# Design review: an antibody Fv against the trigger factor PPIase domain

The starting design was an antibody Fv modelled against the FKBP-type PPIase domain of Mycobacterium leprae trigger factor, with its CDR-L3 loop at the centre of the interface.

Target sequence: GDFVSIDLSATINGEKVPNADAEGLSHEVGYGRLIAGLDDALVGLSAGESRVFTTQLATSKHAGQDAEVIVTVKSVKERELP

Starting design: VH: EVQLVQSGAEVKKPGSSVKVSCKASGGTFSNVLFSWVRQAPGQGLEWMGVIDTDNGRTNYAQKFQGRVTITADESTSTAYMELSSLRSEDTAVYYCARSLDEDHKSVLAYWGQGTLVTVSS VL: NFMLTQPHSVSESPGKTVTISCTRSSGSIDDLDIQWYQQRPGSAPTTVIYENDKRASGVPDRFSGSIDSSSNSASLTISGLKTEDEADYYCQSFNPLILPFVFGGGTKLTVL

This is the structural model for those sequences.
């Protein structure tokens, strides 16, 4: 239920996926998001911290391939994520 | 050939909810995106949200967060959109749209005929 | 958190070429996949261009899409304009990580 402001970027096999970036995305933890693994990756992060997690993108160019996603927390509202 | 057939027009009072169905035929229901897009009279297209039928996850436009729920039922090949706390400005044609295939999810290739929802007292 | 801005209307004579722009308000157009849809009066939209410059099945090659990084915009170009091309045209972005579908405001094309 907490809100975070995050930046996201993705790579596949070390190559940046340019159309998969988000900057300053407002995300409600556990609600209405298609990115598997994001909520787990946010556990314990404070503003200014980053984590890499693996997920699959909704793209045909990389079907069946894992993407590495870097999430950076810009701010946390109400309280820190567990 | 993929076809999307939506439920019929509805007239609703302010404060109520509407649930529009979108039955898909002629292709696979899994591993595609279903988006809901509305169009108020004389206005442009407004994206409301999407469901990924591979994993059931959703993403909603900020404007509708908290009022919209999008679901999918694979057993009946039907996607649903429910909009609550209706207001007069919610009067619009509501479209469901499906991605082209699992390899081209950026493309909303198939569109339903639209469902007119009129909100009036 | 960005908008795609299109001109409200454009008009041109049959046989001529028209270009409809789609400008990203913040961030780079190069970070988006851009689709273009045609909507005739009373009908659902249909796909014209997907993934910036690819034509949908059955779309004539007089329709083309392009990206211009310097103006931070996408363009739909229709050459050999026909009266049947009179419609509303929408650009749309896609981000495969977060799945946002952002539509431009739409452009009414009149063929005179």
């Amino acid at each position: 239920g907490d809100f975070v402001s995050i930046d996201l970027s993705a790579t596949i096999n070390g190559e940046k996926v340019p159309n998969a970036d988000a900057e300053g995305l407002s995300h409600e933890v556990g609600y209405g998001r298609l990115i598997a693994g994001l909520d787990d990756a946010l556990v314990g992060l404070s503003a200014g911290e980053s984590r890499v997690f693996t997920t699959q993108l909704a793209t045909s160019k990389h079907a069946g391939q894992d993407a590495e996603v870097i999430v950076t927390v810009k701010s946390v509202k109400e309280r820190e994520l567990p | 050939e993929v076809q999307l057939v939506q439920s019929g027009a509805e007239v609703k009072k302010p404060g109520s909810s509407v649930k529009v169905s979108c039955k898909a035929s002629g292709g696979t229901f899994s591993n595609v995106l279903f988006s809901w897009v509305r169009q108020a009279p004389g206005q442009g297209l407004e994206w409301m949200g999407v469901i990924d039928t591979d994993n059931g996850r959703t993403n909603y436009a900020q404007k509708f967060q908290g009022r919209v729920t999008i679901t999918a039922d694979e057993s009946t090949s039907t996607a649903y959109m429910e909009l609550s706390s209706l207001r007069s400005e919610d009067t619009a044609v509501y479209y469901c749209a499906r991605s082209l295939d699992e390899d081209h999810k950026s493309v909303l290739a198939y569109w339903g005929q639209g469902t007119l929802v009129t909100v009036s007292s | 958190n960005f908008m795609l801005t299109q001109p409200h209307s454009v008009s041109e004579s049959p046989g001529k070429t028209v270009t409809i722009s789609c400008t990203r308000s913040s961030g780079s157009i190069d970070d988006l996949d851009i689709q273009w849809y045609q909507q005739r009066p009373g009908s659902a939209p249909t796909t014209v261009i997907y993934e910036n410059d690819k034509r949908a099945s059955g779309v004539p090659d007089r329709f083309s899409g392009s990206i211009d990084s310097s103006s931070n915009s996408a363009s739909l170009t229709i050459s050999g304009l026909k009266t049947e091309d009179e419609a509303d045209y929408y650009c749309q972005s896609f981000n495969p990580l977060i799945l946002p579908f952002v539509f431009g405001g739409g452009t009414k094309l009149t063929v005179l």

Binder residues are marked VH or VL, and unmarked residues belong to the target. Numbering runs sequentially along each chain. All structures and changes in binding came from computation, not experiment.

VL L97 sat in a hydrophobic cluster formed by target L8, A20, I35, L57 and V69. Beside it, VL I98 met L25 and I35, VL L99 met L34 and A58, and VL P96 lay against N19, A20 and A58, sharing a backbone hydrogen bond with A58. Around this core, VH R57 rested on R33 and A36, VH K105 touched A58, VH D103 hydrogen-bonded through its backbone to S60, and VL D33 hydrogen-bonded to N19.

1. VL P96I left predicted binding about the same. The isoleucine exchanged proline's contacts with N19, A20 and A58 for L34, I35 and T59, and the backbone bond to A58 disappeared. The new hydrophobic contacts may have offset the losses. The starting design was retained.

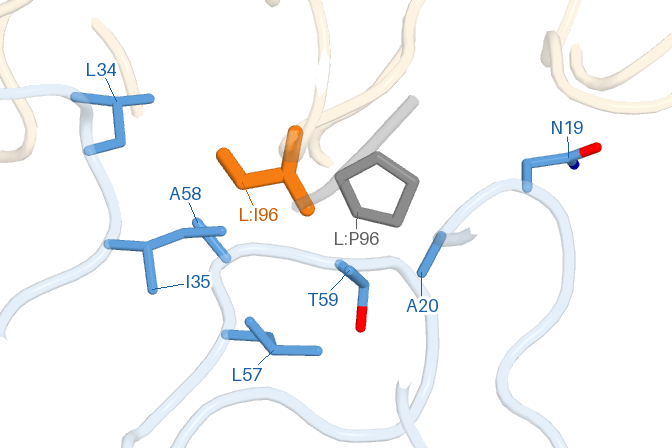
VL P96I, with the old side chain in gray, the new one in orange, and target residues including N19, L34, I35 and A58 in blue. Only one of the repeated predictions is pictured each time, with dashes for its possible hydrogen bonds; a bond that most other predictions lack is treated as absent in the text.

2. VH R57V with VL D33L/L97V was predicted to bind far worse and was dropped. The variant could not be placed reliably on the target. Valine may have been too short to fill the cluster around VL position 97, but the side chains that had met R33, A36 and N19 were replaced too, so no single edit could be blamed.

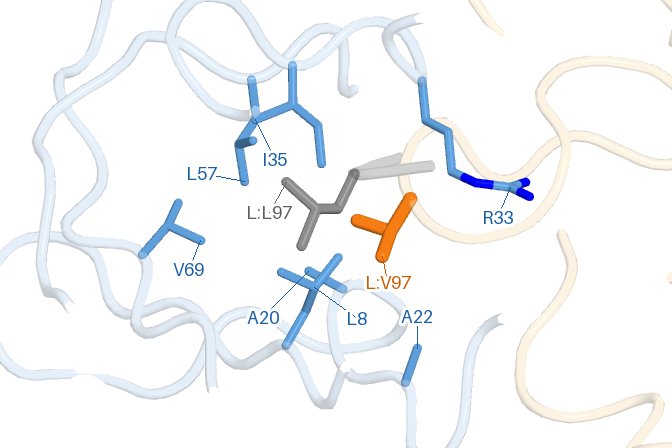
VL L97V with target L8, A20, I35, L57 and V69.

3. With VH D54S and VL L32I/P96K, predicted binding was essentially unchanged. VL K96 kept the backbone bond to A58, added bonds to the backbones of P18 and N19, and reached V17, L57 and T59. VH position 54 still had no lasting contact, and VL position 32 still only grazed N19. The wider reach brought no net benefit, and the edits were not kept.

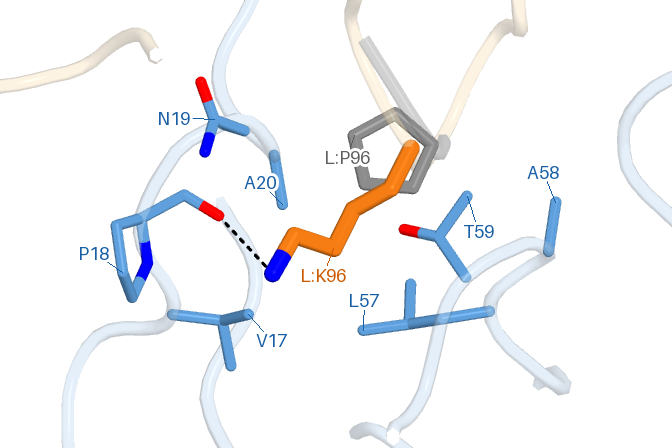
VL P96K with target V17, P18, N19, L57, A58 and T59.

4. VL I29D/P100L was predicted to improve binding greatly and became the best design so far. Neither original residue had held a contact; afterwards VL D29 only brushed K16, and VL L100 still had no lasting partner. The pose shifted, however: VL F2 and VL R24 engaged N19 as VL D33 released it, and VH R57 bonded to the L34 backbone. An acid near a lysine, or a loop freed from proline, could have favored this seating.

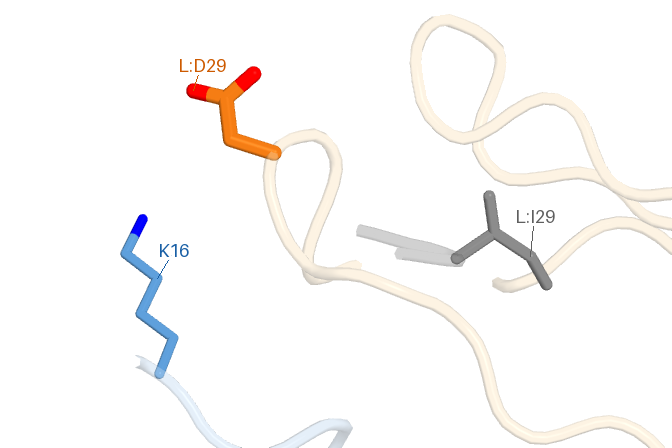
VL I29D near target K16, with the old binder laid onto the new pose.

5. VH D103F with VL P96I/F101Y made little difference to computed binding and was set aside. VH F103 lay against H62, where the aspartate had only skimmed S60 and A63. VL I96 moved its backbone bond from A58 to N19, and VL position 101 remained uninvolved. The shifted pose gained a salt bridge from VH D54 to K61 but lost the VL F2 and VL R24 contacts with N19, apparently an even trade.

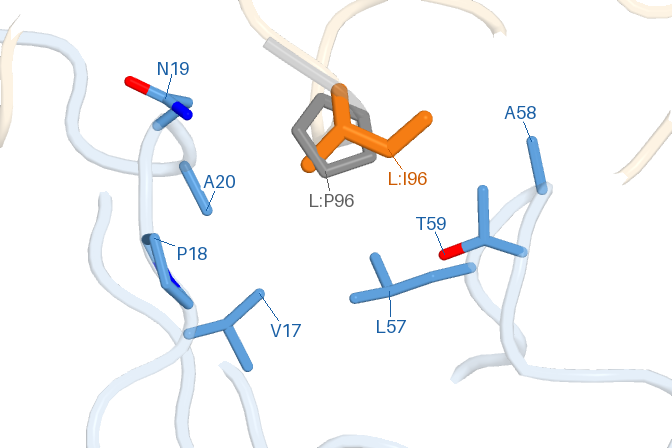
VL P96I with target N19, A20, A58 and T59.

6. VH D103R with VL P96S was predicted to bind about as well as the best design so far, which stayed in place. VH R103 made a backbone bond to S60. VL S96 bonded to the backbones of both N19 and A58 but kept only T59 among proline's packing partners. The pose moved, and VL F2 and VL R24 again left N19.

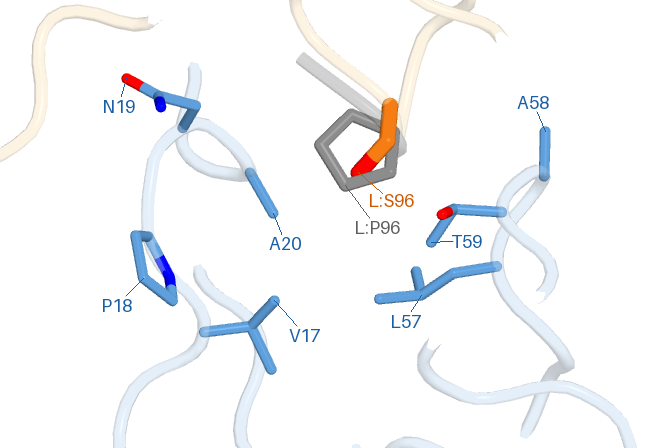
VL P96S with target N19, A20, A58 and T59.

7. VL E51H probably reduced predicted binding and was not kept. The glutamate had hydrogen-bonded to S60, whereas histidine made only glancing contact. A carboxylate is a good partner for serine, so losing that bond was a plausible cause.

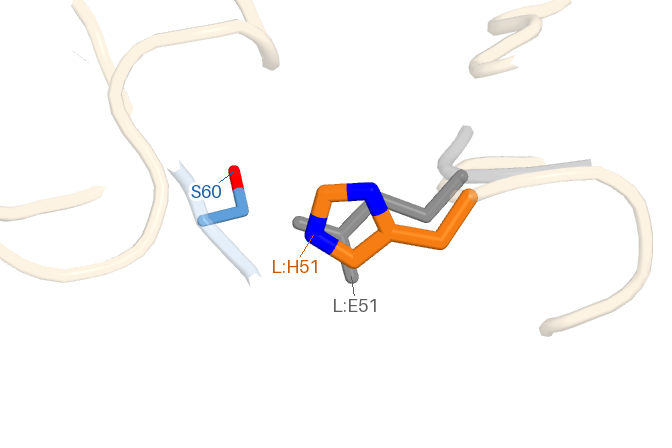
VL E51H beside target S60.

8. VH D103R alone was predicted to strengthen binding and was carried forward. Arginine only skimmed S60 and A63, as aspartate had, so its own contacts did not explain the gain. Elsewhere, VL D29 gained contact with P18 and a bond to the N19 backbone, and VL N1 bonded to the E23 backbone. Comparison with variant 6 suggested that VL P96S had cancelled this benefit.

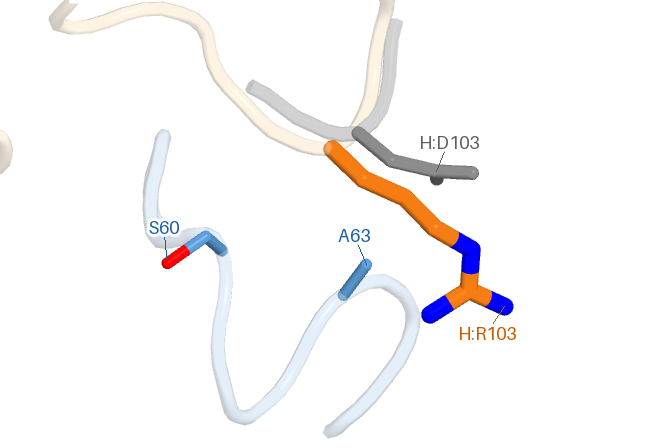
VH D103R with target S60 and A63.

9. With VL D31W/P96M, computed binding went down, and both edits were dropped. VL W31 kept the P18 contact and added K61. VL M96 turned to V17, L57 and S60, giving up proline's packing and moving the backbone bond from A58 to N19. Other replacements for this proline had been tolerated, so the cost could have come from methionine in particular, from the bulky tryptophan, or from both.

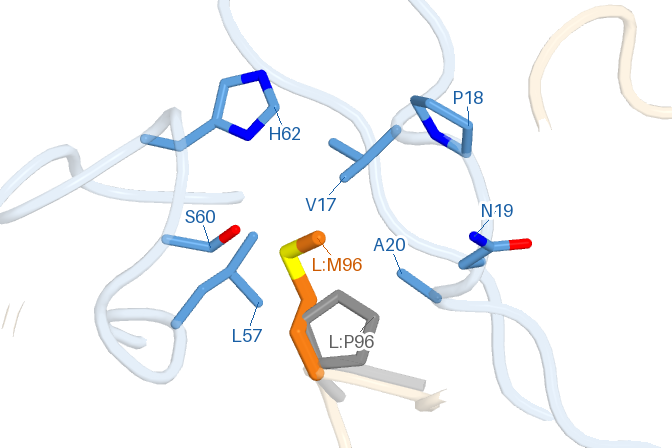
VL P96M with target V17, N19, L57 and S60.

10. VL D29I, which restored the starting residue, was predicted to impair binding. The aspartate had by now formed a salt bridge with K16 alongside its P18 and N19 contacts. Isoleucine held none of these, and VL F2 and VL R24 also lost N19. This reversal isolated a contribution from VL D29, whose polar contacts seemed to outweigh any repulsion from nearby target D21. The aspartate stayed.

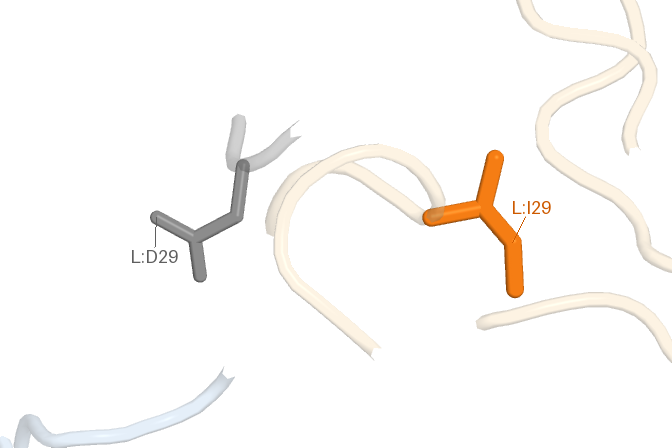
VL D29I, with the old binder laid onto the new pose and no target residue near enough to draw.

11. VL I98W was predicted to weaken binding sharply and was rejected. Isoleucine had touched L34, while tryptophan also reached L8, L25 and I35. Meanwhile VL D29 lost its bonds to K16 and N19, and VL N1 lost its bond to E23. The large ring may have wedged into the hydrophobic patch at the expense of the polar contacts beside it.

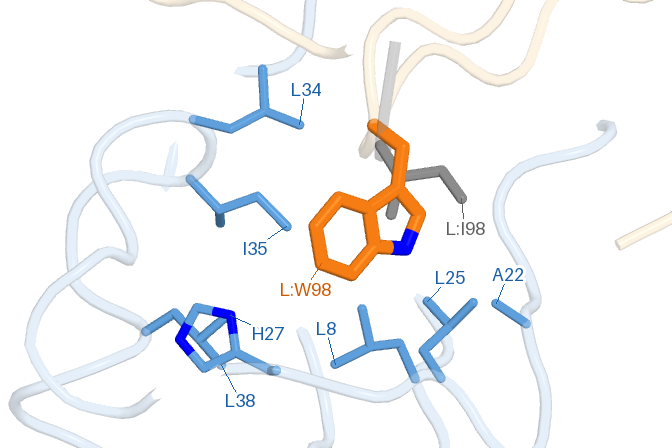
VL I98W with target L8, L25, L34 and I35.

12. For VH N55Y/R57W with VL D29Y, predicted binding was greatly reduced, and none was kept. VH Y55 lost a faint contact with R33. VH W57 lay against A58, abandoning arginine's hold on R33 and L34. VL Y29 lost the K16, P18 and N19 contacts. That last loss echoed variant 10 and likely contributed, though its share could not be separated.

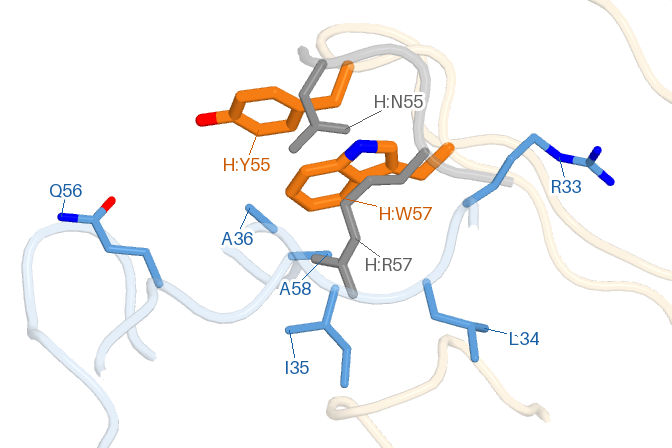
VH N55Y/R57W with target R33, L34, A36 and A58.

13. VH K105Y with VL S93Q/L99Y was predicted to bind better and became the best design so far. VH Y105 kept the A58 contact and extended to K61. VL Q93 retained serine's hydrogen bond to N19 and added packing against it, while VL Y99 turned a marginal contact with A58 into a steady one. Aromatic rings can cover alanine and the aliphatic part of lysine, and removing a positive charge near K61 may have helped, but no edit was tested alone.

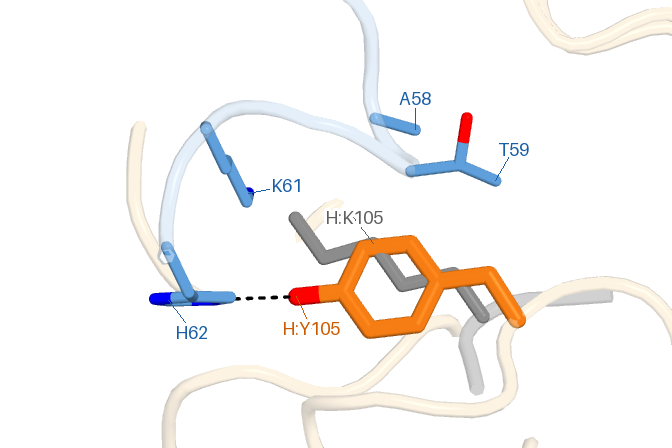
VH K105Y with target A58, T59, K61 and H62.

14. VH R57L/E102Q lowered computed binding and was not adopted. VH L57 touched R33, where arginine had rested on A36, and VH position 102 swapped a faint contact with H62 for one with A63. VL F2 and VL D29 also lost packing against N19, so the cost may have been indirect; the local changes explained little.

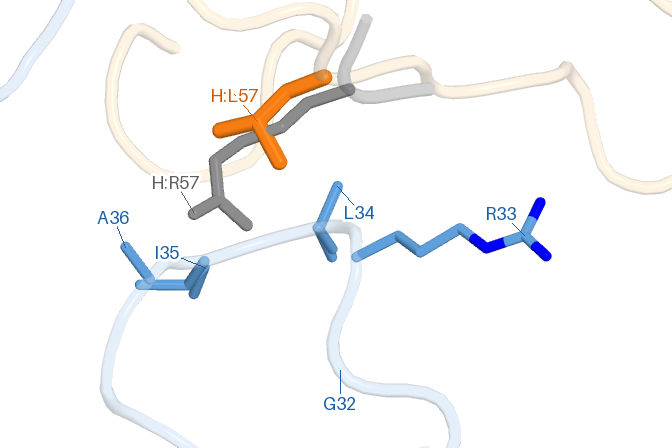
VH R57L with target R33, L34 and A36.

The best design overall was variant 13, carrying VH D103R/K105Y and VL I29D/S93Q/L99Y/P100L. It was predicted to bind far better than the starting design, and its interface was modelled with confidence.

Final design: VH: EVQLVQSGAEVKKPGSSVKVSCKASGGTFSNVLFSWVRQAPGQGLEWMGVIDTDNGRTNYAQKFQGRVTITADESTSTAYMELSSLRSEDTAVYYCARSLDERHYSVLAYWGQGTLVTVSS VL: NFMLTQPHSVSESPGKTVTISCTRSSGSDDDLDIQWYQQRPGSAPTTVIYENDKRASGVPDRFSGSIDSSSNSASLTISGLKTEDEADYYCQQFNPLIYLFVFGGGTKLTVL

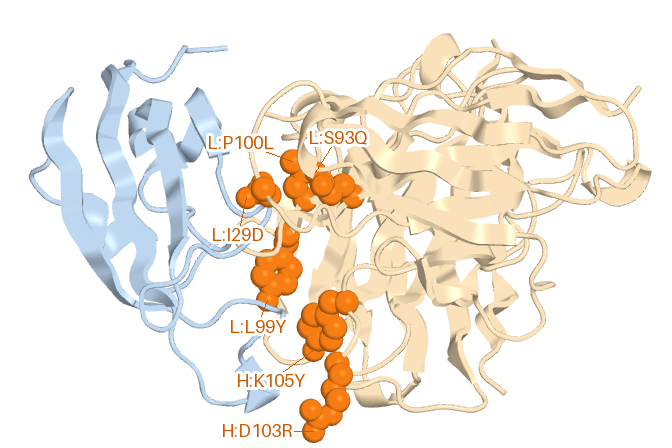
The whole final complex, with the target in pale blue, the binder in pale orange, and side chains that differ from the start as orange spheres.

Against this target, the predictions favored a hydrophobic CDR-L3 tip of moderate size: leucine at VL 97 in the cluster of L8, A20, I35, L57 and V69, and isoleucine at VL 98 against A22 and L34. VL 96 tolerated several side chains, but no variant replacing its proline came out ahead.

Beside that core, they favored an acid at VL 29 facing K16, with hydrogen-bonding partners such as VL R24 and VL Q93 around N19. On the other flank, the favored design placed tyrosines at VH 105 and VL 99 over A58, and paired VH D52 and VH D54 with K61. Arginine was preferred to aspartate at VH 103 for no evident local reason, and glutamate probably to histidine at VL 51.

The predictions argued against tryptophan at VL 98 and hydrophobic replacements for VL D29. Shortening VL L97 or replacing VH R57 also looked risky, though both were tried only alongside other edits. Extra contacts at an edited position did not improve predicted binding when the network around N19 loosened in return.